User: How can a nanobody grip a site made mostly of β-strands, where exposed backbone, small polar side chains and aromatic rings lie side by side? The target is a nickel transport protein from Vibrionaceae.

Target: MKTTLTALSLILASMTATAMPSHNLDVSVHVNDGSATVKVFRDGTPIEGATVTANKFSAVTNDEGSTFYNLVSQRSQYVEFTVTDNEGNSQSVKRFITGER

Starting nanobody: EVQLLESGGGLVQPGGSLRLSCAASGRTSRILAMGWFRQAPGKGREFVATIFRGGGITYYGDSVKGRFTISRDNSKNTAYLQMNSLRAEDTAVYYCAAGSGGYFLFSDEEAYDYWGQGTQVTVSS

The predicted pose of the binder on its target:
């Protein structure tokens, strides 16, 4: 906002506070029994093409910022999801997932 | 093992539509993803679309995005490919594929353990 010169000069200061890109990935993991949906966003925008890695699993997110994981093990365990975007930003999230029945 | 049976191919005019089906039978409980690849004469296989068994998660090749829709009926172990706005360059043999592994790169043929025999789609006036 450009309010520092006149009412209009503060736009710049307001825009820098609002328009500053976040380097943080917003990763949510919804667990359903032995599987999980991973969703990846930045500033409310889905991130397509982000790499999601968990143990031996690897997949990229689709145009909704989403991918799917299925635990291939009879042992219930914590699974660490590492998400990396095309700019090298990464975030990790750990979730407990029920083993296969 | 798993058997995949494609159906729905045929001859269609440019701008037309077709719906392909792929029914999976056998040990289907381990199938994570079902999808489609296509191969035109003299070319390698091209990724078309894939759907995971859960979460509503789909992937599309760039050449078909916006025109093709993949869907799945888990109770029938069947995937469907709705192909709209067909073009001559969509002419190919379409192969259903299914993957069950822990490594999944959706556009990589090696991610898919099972393959159908193929169904011909021809787009010609």
């Amino acid at each position: 906002m450009k309010t520092t010169l006149t009412a209009l000069s503060l736009i710049l200061a307001s825009m820098t506070a609002t328009a500053m890109p976040s380097h943080n990935l917003d990763v949510s993991v919804h667990v359903n029994d032995g599987s999980a949906t991973v969703k990846v966003f930045r500033d409310g925008t889905p991130i397509e093409g982000a790499t999601v890695t968990a143990n031996k699993f690897s997949a990229v997110t689709n145009d909704e910022g989403s991918t799917f994981y299925n635990l291939v093990s009879q042992r219930s365990q914590y699974v660490e999801f590492t998400v990396t975007d095309n700019e090298g930003n990464s975030q990790s999230v750990k979730r407990f997932i029920t083993g296969e029945r | 093992e798993v058997q995949l049976l494609e159906s729905g191919g045929g001859l269609v005019q440019p701008g037309g539509s077709l719906r392909l089906s792929c029914a999976a039978s056998g040990r289907t409980s381990r199938i994570l993803a079902m999808g489609w690849f296509r191969q035109a004469p003299g070319k390698g296989r091209e990724f078309v679309a894939t759907i995971f068994r859960g979460g509503g998660i789909t992937y599309y090749g760039d050449s078909v995005k916006g025109r093709f829709t993949i869907s799945r009926d888990n109770s029938k172990n069947t995937a469907y490919l709705q192909m709209n706005s067909l073009r001559a360059e969509d002419t190919a043999v379409y192969y259903c594929a299914a993957g069950s592994g822990g490594y999944f790169l959706f556009s990589d043929e090696e991610a898919y353990d099972y393959w159908g025999q193929g169904t011909q789609v021809t787009v010609s006036s």

Model: It has to satisfy polar groups while covering greasy ones. The structures and binding changes discussed here all come from computation, with nothing measured in a lab. Numbering runs sequentially along each chain, not by an antibody scheme. Each round makes swaps in the reference, the best nanobody so far.

User: Binder Gly54, in CDR2, grazes target Phe68. Which binds more strongly, G54A or the reference?

Model: The reference, by a large predicted margin. The variant has no reliable pose, so contacts cannot say why.

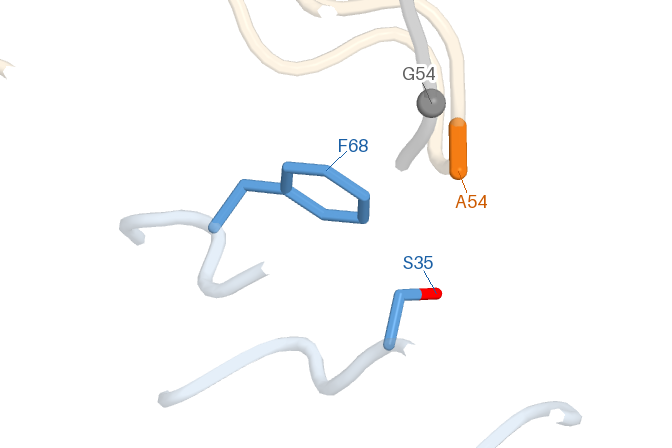
G54A near target Ser35 and Phe68, with the old side chain gray, the new one orange and target residues blue. In every panel, a dashed line is a polar contact in that particular model; the discussion ignores those that don't recur across predictions.

User: Phe52, also in CDR2, rests against target Phe68. Is F52D stronger, weaker or unchanged?

Model: Much weaker, the prediction says, with no dependable pose. A charge probably sits poorly against that ring.

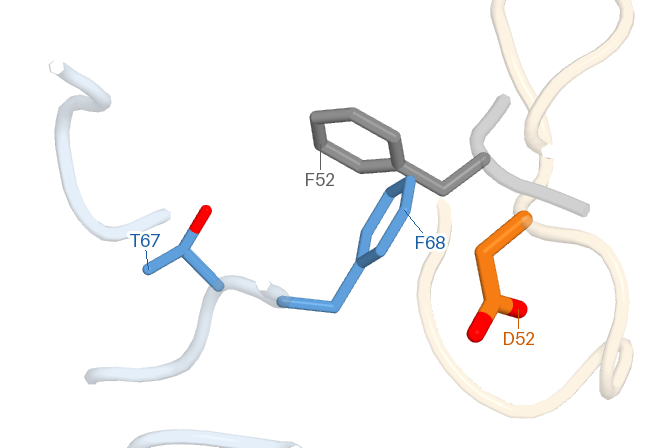
F52D with target Thr67 and Phe68.

User: CDR2's Arg53 leans on target Phe68 and hydrogen-bonds to Asn70. Does R53I bind more tightly?

Model: No, less tightly in the model, and its placement is uncertain. Isoleucine's side chain cannot hydrogen-bond, which may matter here.

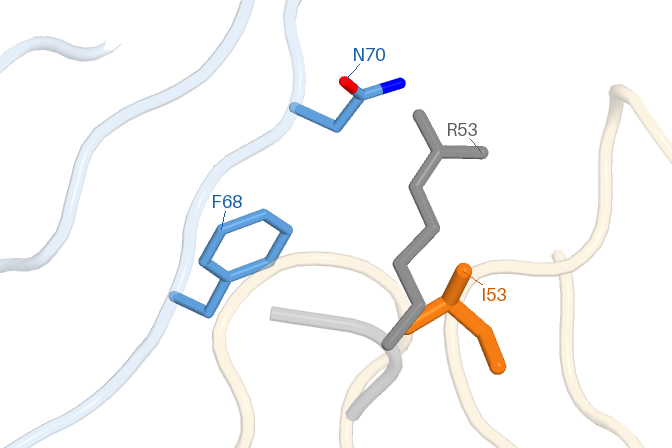
R53I with target Phe68 and Asn70.

User: Should F52S+G54P be adopted? Both original residues touch target Phe68, the glycine only lightly.

Model: Yes; predicted binding rises sharply, making this the reference. Ser52 and Pro54 both meet Phe68. Binder Phe104 gains target Ala59 and Phe68, while binder Leu32 moves from Phe68 to Asn70. A smaller residue and a stiffer loop may seat better together, but neither swap can be credited alone.

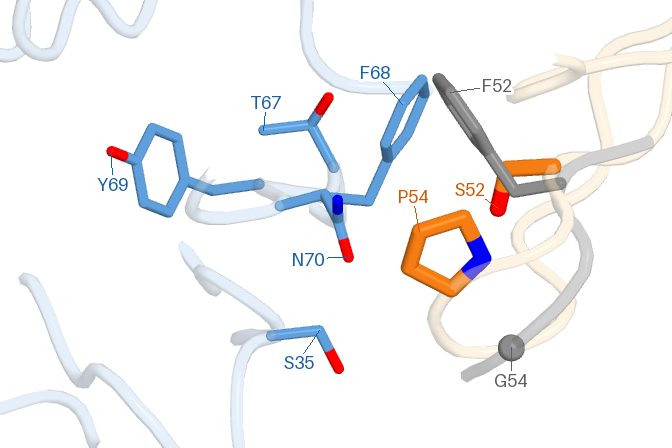
F52S+G54P with target Ser35, Thr67, Phe68, Tyr69 and Asn70.

User: Pro54 now lies against target Phe68, and CDR3's Gly102 pairs backbones with target Ser58. How does P54I+G102E rank against the reference?

Model: The reference is predicted to be far stronger. The variant finds no convincing pose, and either swap could be responsible.

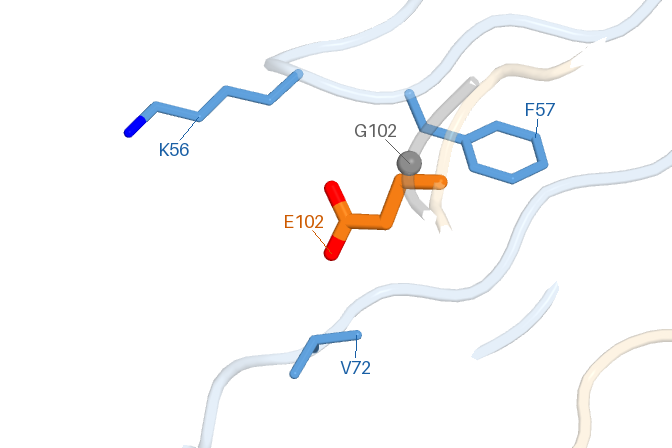
G102E, laid onto the earlier design's pose, with target Lys56, Phe57 and Val72.

User: Where does G102N fall, changing only that backbone partner of target Ser58: stronger, weaker or unchanged?

Model: Stronger, as modelled, so it becomes the reference. The Ser58 bond persists, and binder Phe104 adds packing on target Phe57 and a backbone bond with Val60. Binder Leu32 regains target Phe68 as binder Ile57 loses it. Asparagine may steady CDR3 along the target strand.

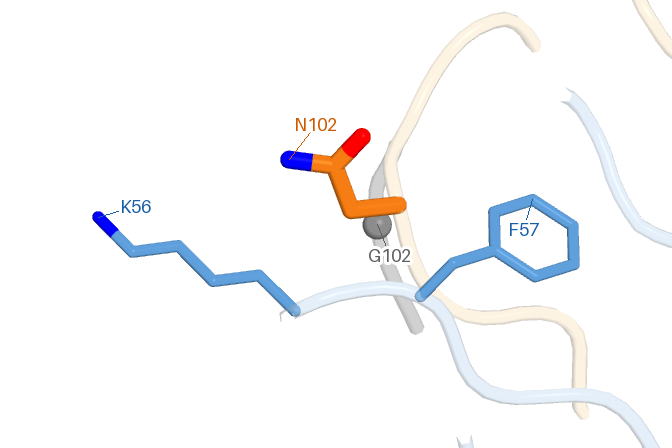
G102N with target Lys56 and Phe57.

User: Gly101, in CDR3, just brushes target Phe57. Does G101F tighten binding?

Model: No, computed binding loosens. Phe101 finds no lasting partner, and although CDR2 gains some packing, the bond from binder Asn102 to target Ser58 goes, as does the salt bridge from binder Lys65 to target Asp63. Bulk here may distort the loop.

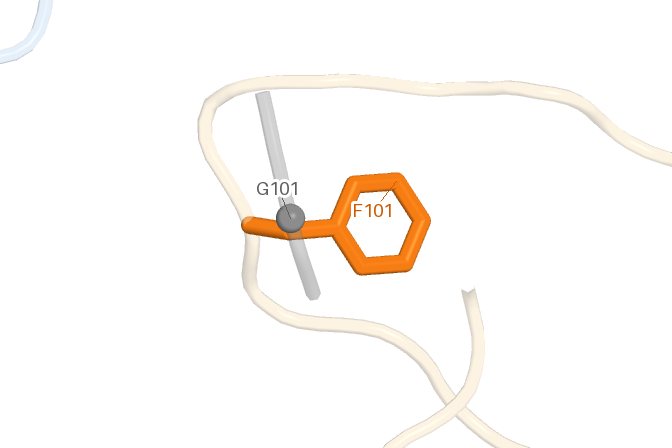
G101F, with no target residue close enough to draw.

User: CDR2's Gly55 skims target Thr37, while CDR3's Gly99 has no consistent contact. Is G55V+G99A worth keeping?

Model: Yes; it is expected to boost binding and becomes the reference. Val55 lightly touches target Ser35, Ala36, Thr37 and Phe68; Ala99 still has no partner. Binder Arg53 gains a backbone bond to target Asn70, and binder Ile57 returns to Phe68 as binder Pro54 and Phe106 leave it. Replacing glycines may stiffen the loops, though the two effects cannot be separated.

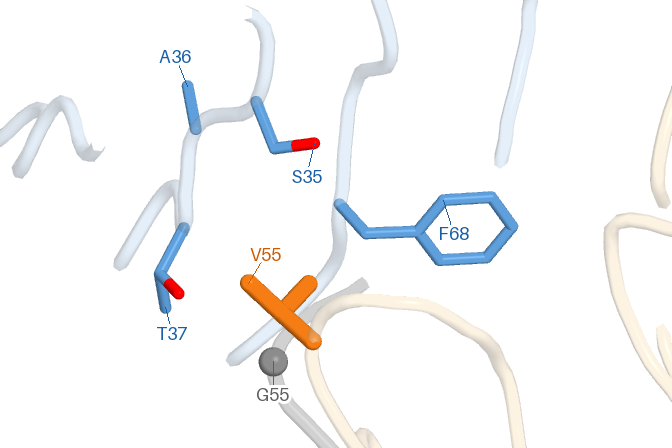
G55V with target Ser35, Ala36, Thr37 and Phe68.

User: With Arg53 bonding through its backbone to target Asn70, which is stronger, R53W or the reference?

Model: The reference, by prediction. Trp53 holds no steady contact, and binder Tyr103 slips off target Ser58. Arginine may help position the backbone for its bond.

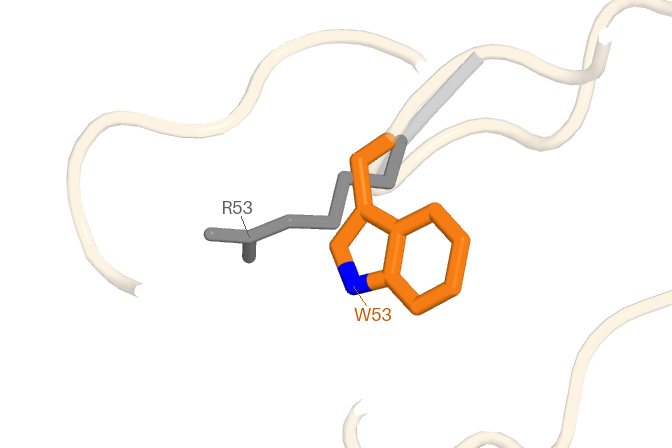
R53W, with no target residue within drawing range.

User: CDR3's Tyr103 sits against target Ser58. How would you classify Y103F?

Model: No real change is predicted, so the reference stays. Phe103 makes the same contact, suggesting the hydroxyl adds little.

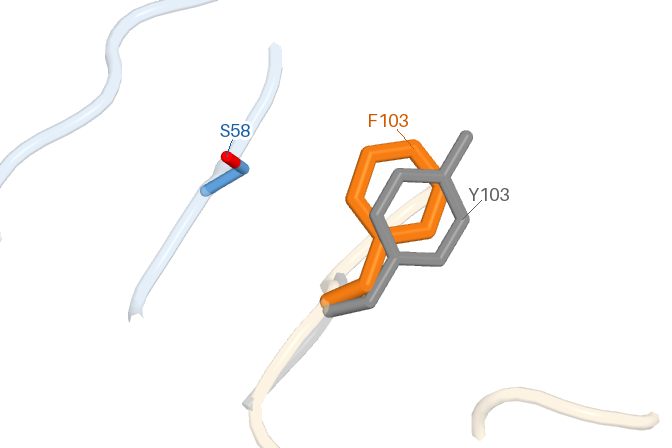
Y103F with target Ser58.

User: Leu32, in CDR1, touches target Phe57 and Phe68. Does L32Y bind more tightly?

Model: Yes, more tightly in the model, and it becomes the reference. Tyr32 keeps both partners, and binder Arg30 now reaches target Val72. An aromatic ring probably fits these two phenylalanines better.

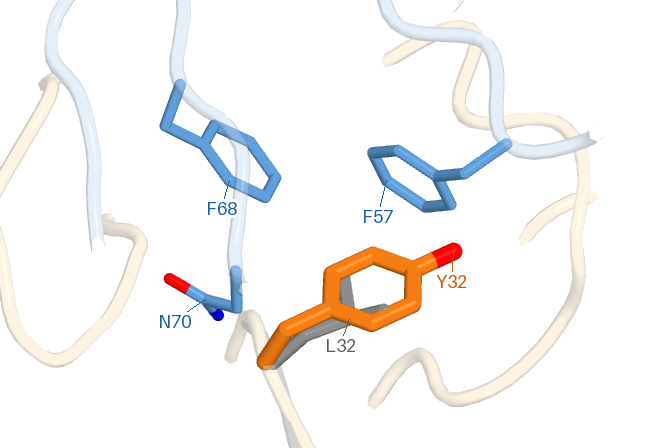
L32Y with target Phe57, Phe68 and Asn70.

User: Ser52 contacts target Phe68, and Gly101 grazes target Phe57. Should S52V+G101L go forward?

Model: No; predicted binding falls steeply, leaving no trustworthy pose. Bulk at 101 may again be a problem, but valine could contribute.

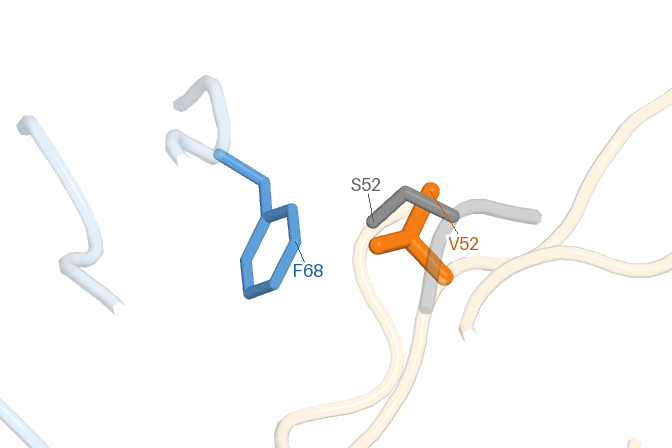
S52V with target Phe68.

User: CDR1's Arg30 lies on target Val72 and forms a salt bridge with Glu100; binder Asn102 pairs backbones with target Ser58. How does R30I+N102Y rank?

Model: It looks equivalent in predicted strength, so the reference stands. Ile30 loses both contacts, while Tyr102 keeps the backbone bond and adds packing on target Lys56. A gain may be offsetting a loss.

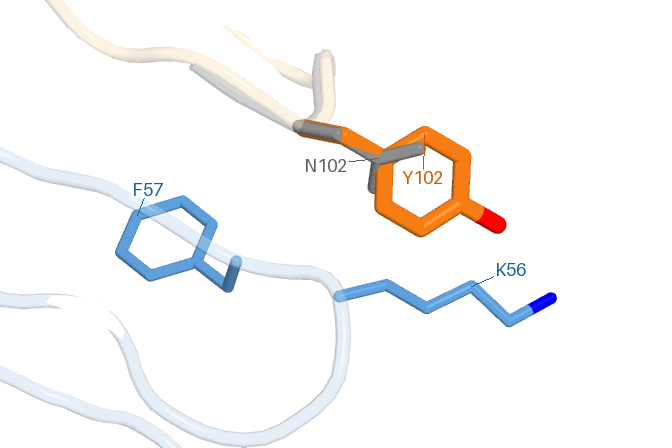
N102Y with target Lys56 and Phe57.

User: Arg53 bonds to target Asn70, and Tyr103 touches target Ser58. Is R53L+Y103F stronger, weaker or unchanged?

Model: Weaker, by computation. Phe103 keeps its contact, but Leu53 has no stable partner. Binder Pro54 shifts from target Ser35 to Asn70, and binder Arg30 and Ile57 lose some packing. Since Y103F alone looked neutral earlier, leucine is the likelier cause.

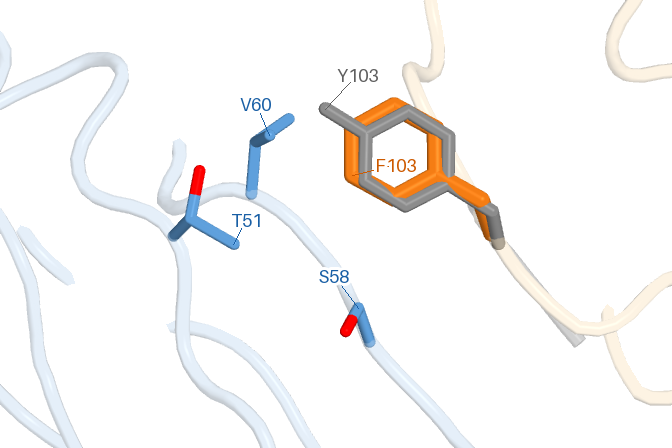
Y103F with target Thr51, Ser58 and Val60.

User: In CDR3, Phe104 nestles against target Phe57, Ala59 and Phe68 and pairs backbones with Ser58 and Val60, while Leu105 touches target Val60. Does F104Y+L105M bind more tightly?

Model: No, the model has it far less tight. Met105 keeps Val60, but Tyr104 retains only Ala59, losing both backbone bonds, and gains elsewhere do not compensate. The hydroxyl may not fit this greasy spot, though methionine's role is not isolated.

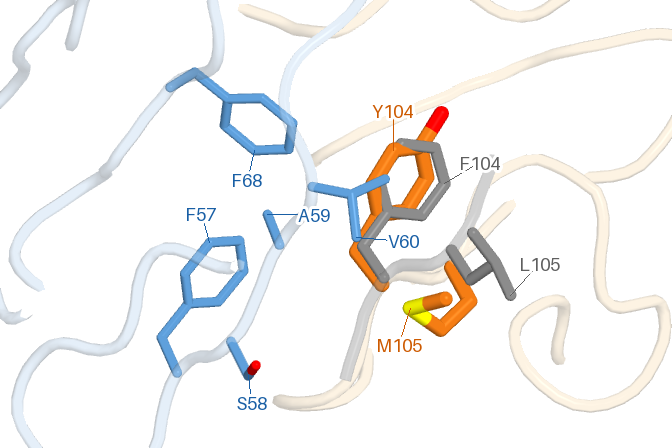
F104Y+L105M with target Phe57, Ser58, Ala59, Val60 and Phe68.

User: Arg30 contacts target Val72 and Glu100. Should R30S be adopted?

Model: No; it is predicted to undermine binding severely. Ser30 reaches neither, although binder Lys65 gains a salt bridge with target Glu48. Arginine's reach and charge probably matter; Ile30 may have been cushioned by the accompanying Tyr102.

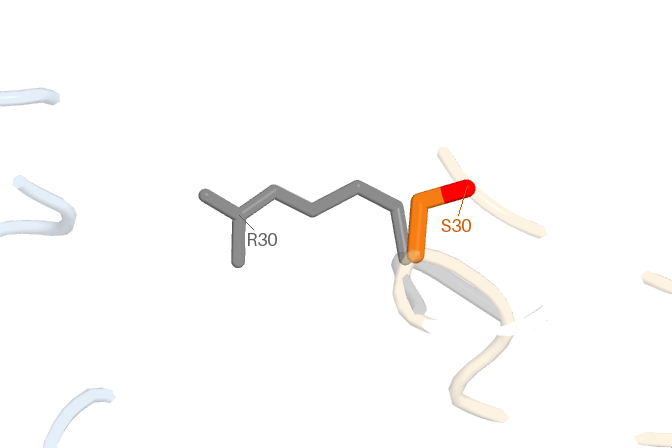
R30S, with the old binder laid onto the new pose and no target residue close enough to draw.

User: Which design comes out best overall?

Model: The one carrying F52S+G54P, G102N, G55V+G99A and L32Y, with a confidently modelled interface and far stronger predicted binding than the start.

Final nanobody: EVQLLESGGGLVQPGGSLRLSCAASGRTSRIYAMGWFRQAPGKGREFVATISRPVGITYYGDSVKGRFTISRDNSKNTAYLQMNSLRAEDTAVYYCAAASGNYFLFSDEEAYDYWGQGTQVTVSS

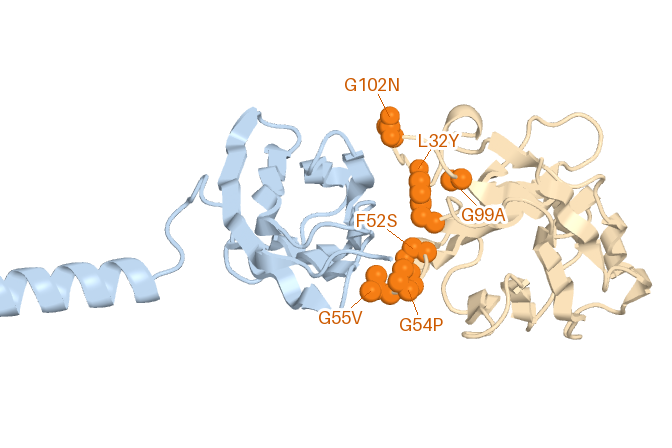
The final complex, with the target pale blue, the binder pale orange and side chains that differ from the start as orange spheres.

User: What does this target want from a binder?

Model: The predictions favor covering target Phe57 and Phe68 with aromatic rings, binder Tyr32 and Phe104, with binder Ser52 and Ile57 also on Phe68. They favor backbone pairing from binder Asn102 and Phe104 to target Ser58 and Val60, with greasy binder Leu105 and Phe106 over Val60. Binder position 103 accepts tyrosine or phenylalanine, and Ser52 with Pro54, like Val55 with Ala99, is supported only as a pair.

Around this core, they favor binder Arg30 for target Val72 and Glu100, and binder Arg53 beside target Asn70. Binder Thr58 and Tyr59 hydrogen-bond to the target and Lys65 pairs with target Asp63, though none of the three is varied.

On the binder, the predictions argue against aspartate at 52, hydrophobic replacements at 53, alanine alone at 54, bulk at 101, serine at 30, and Tyr104 combined with Met105.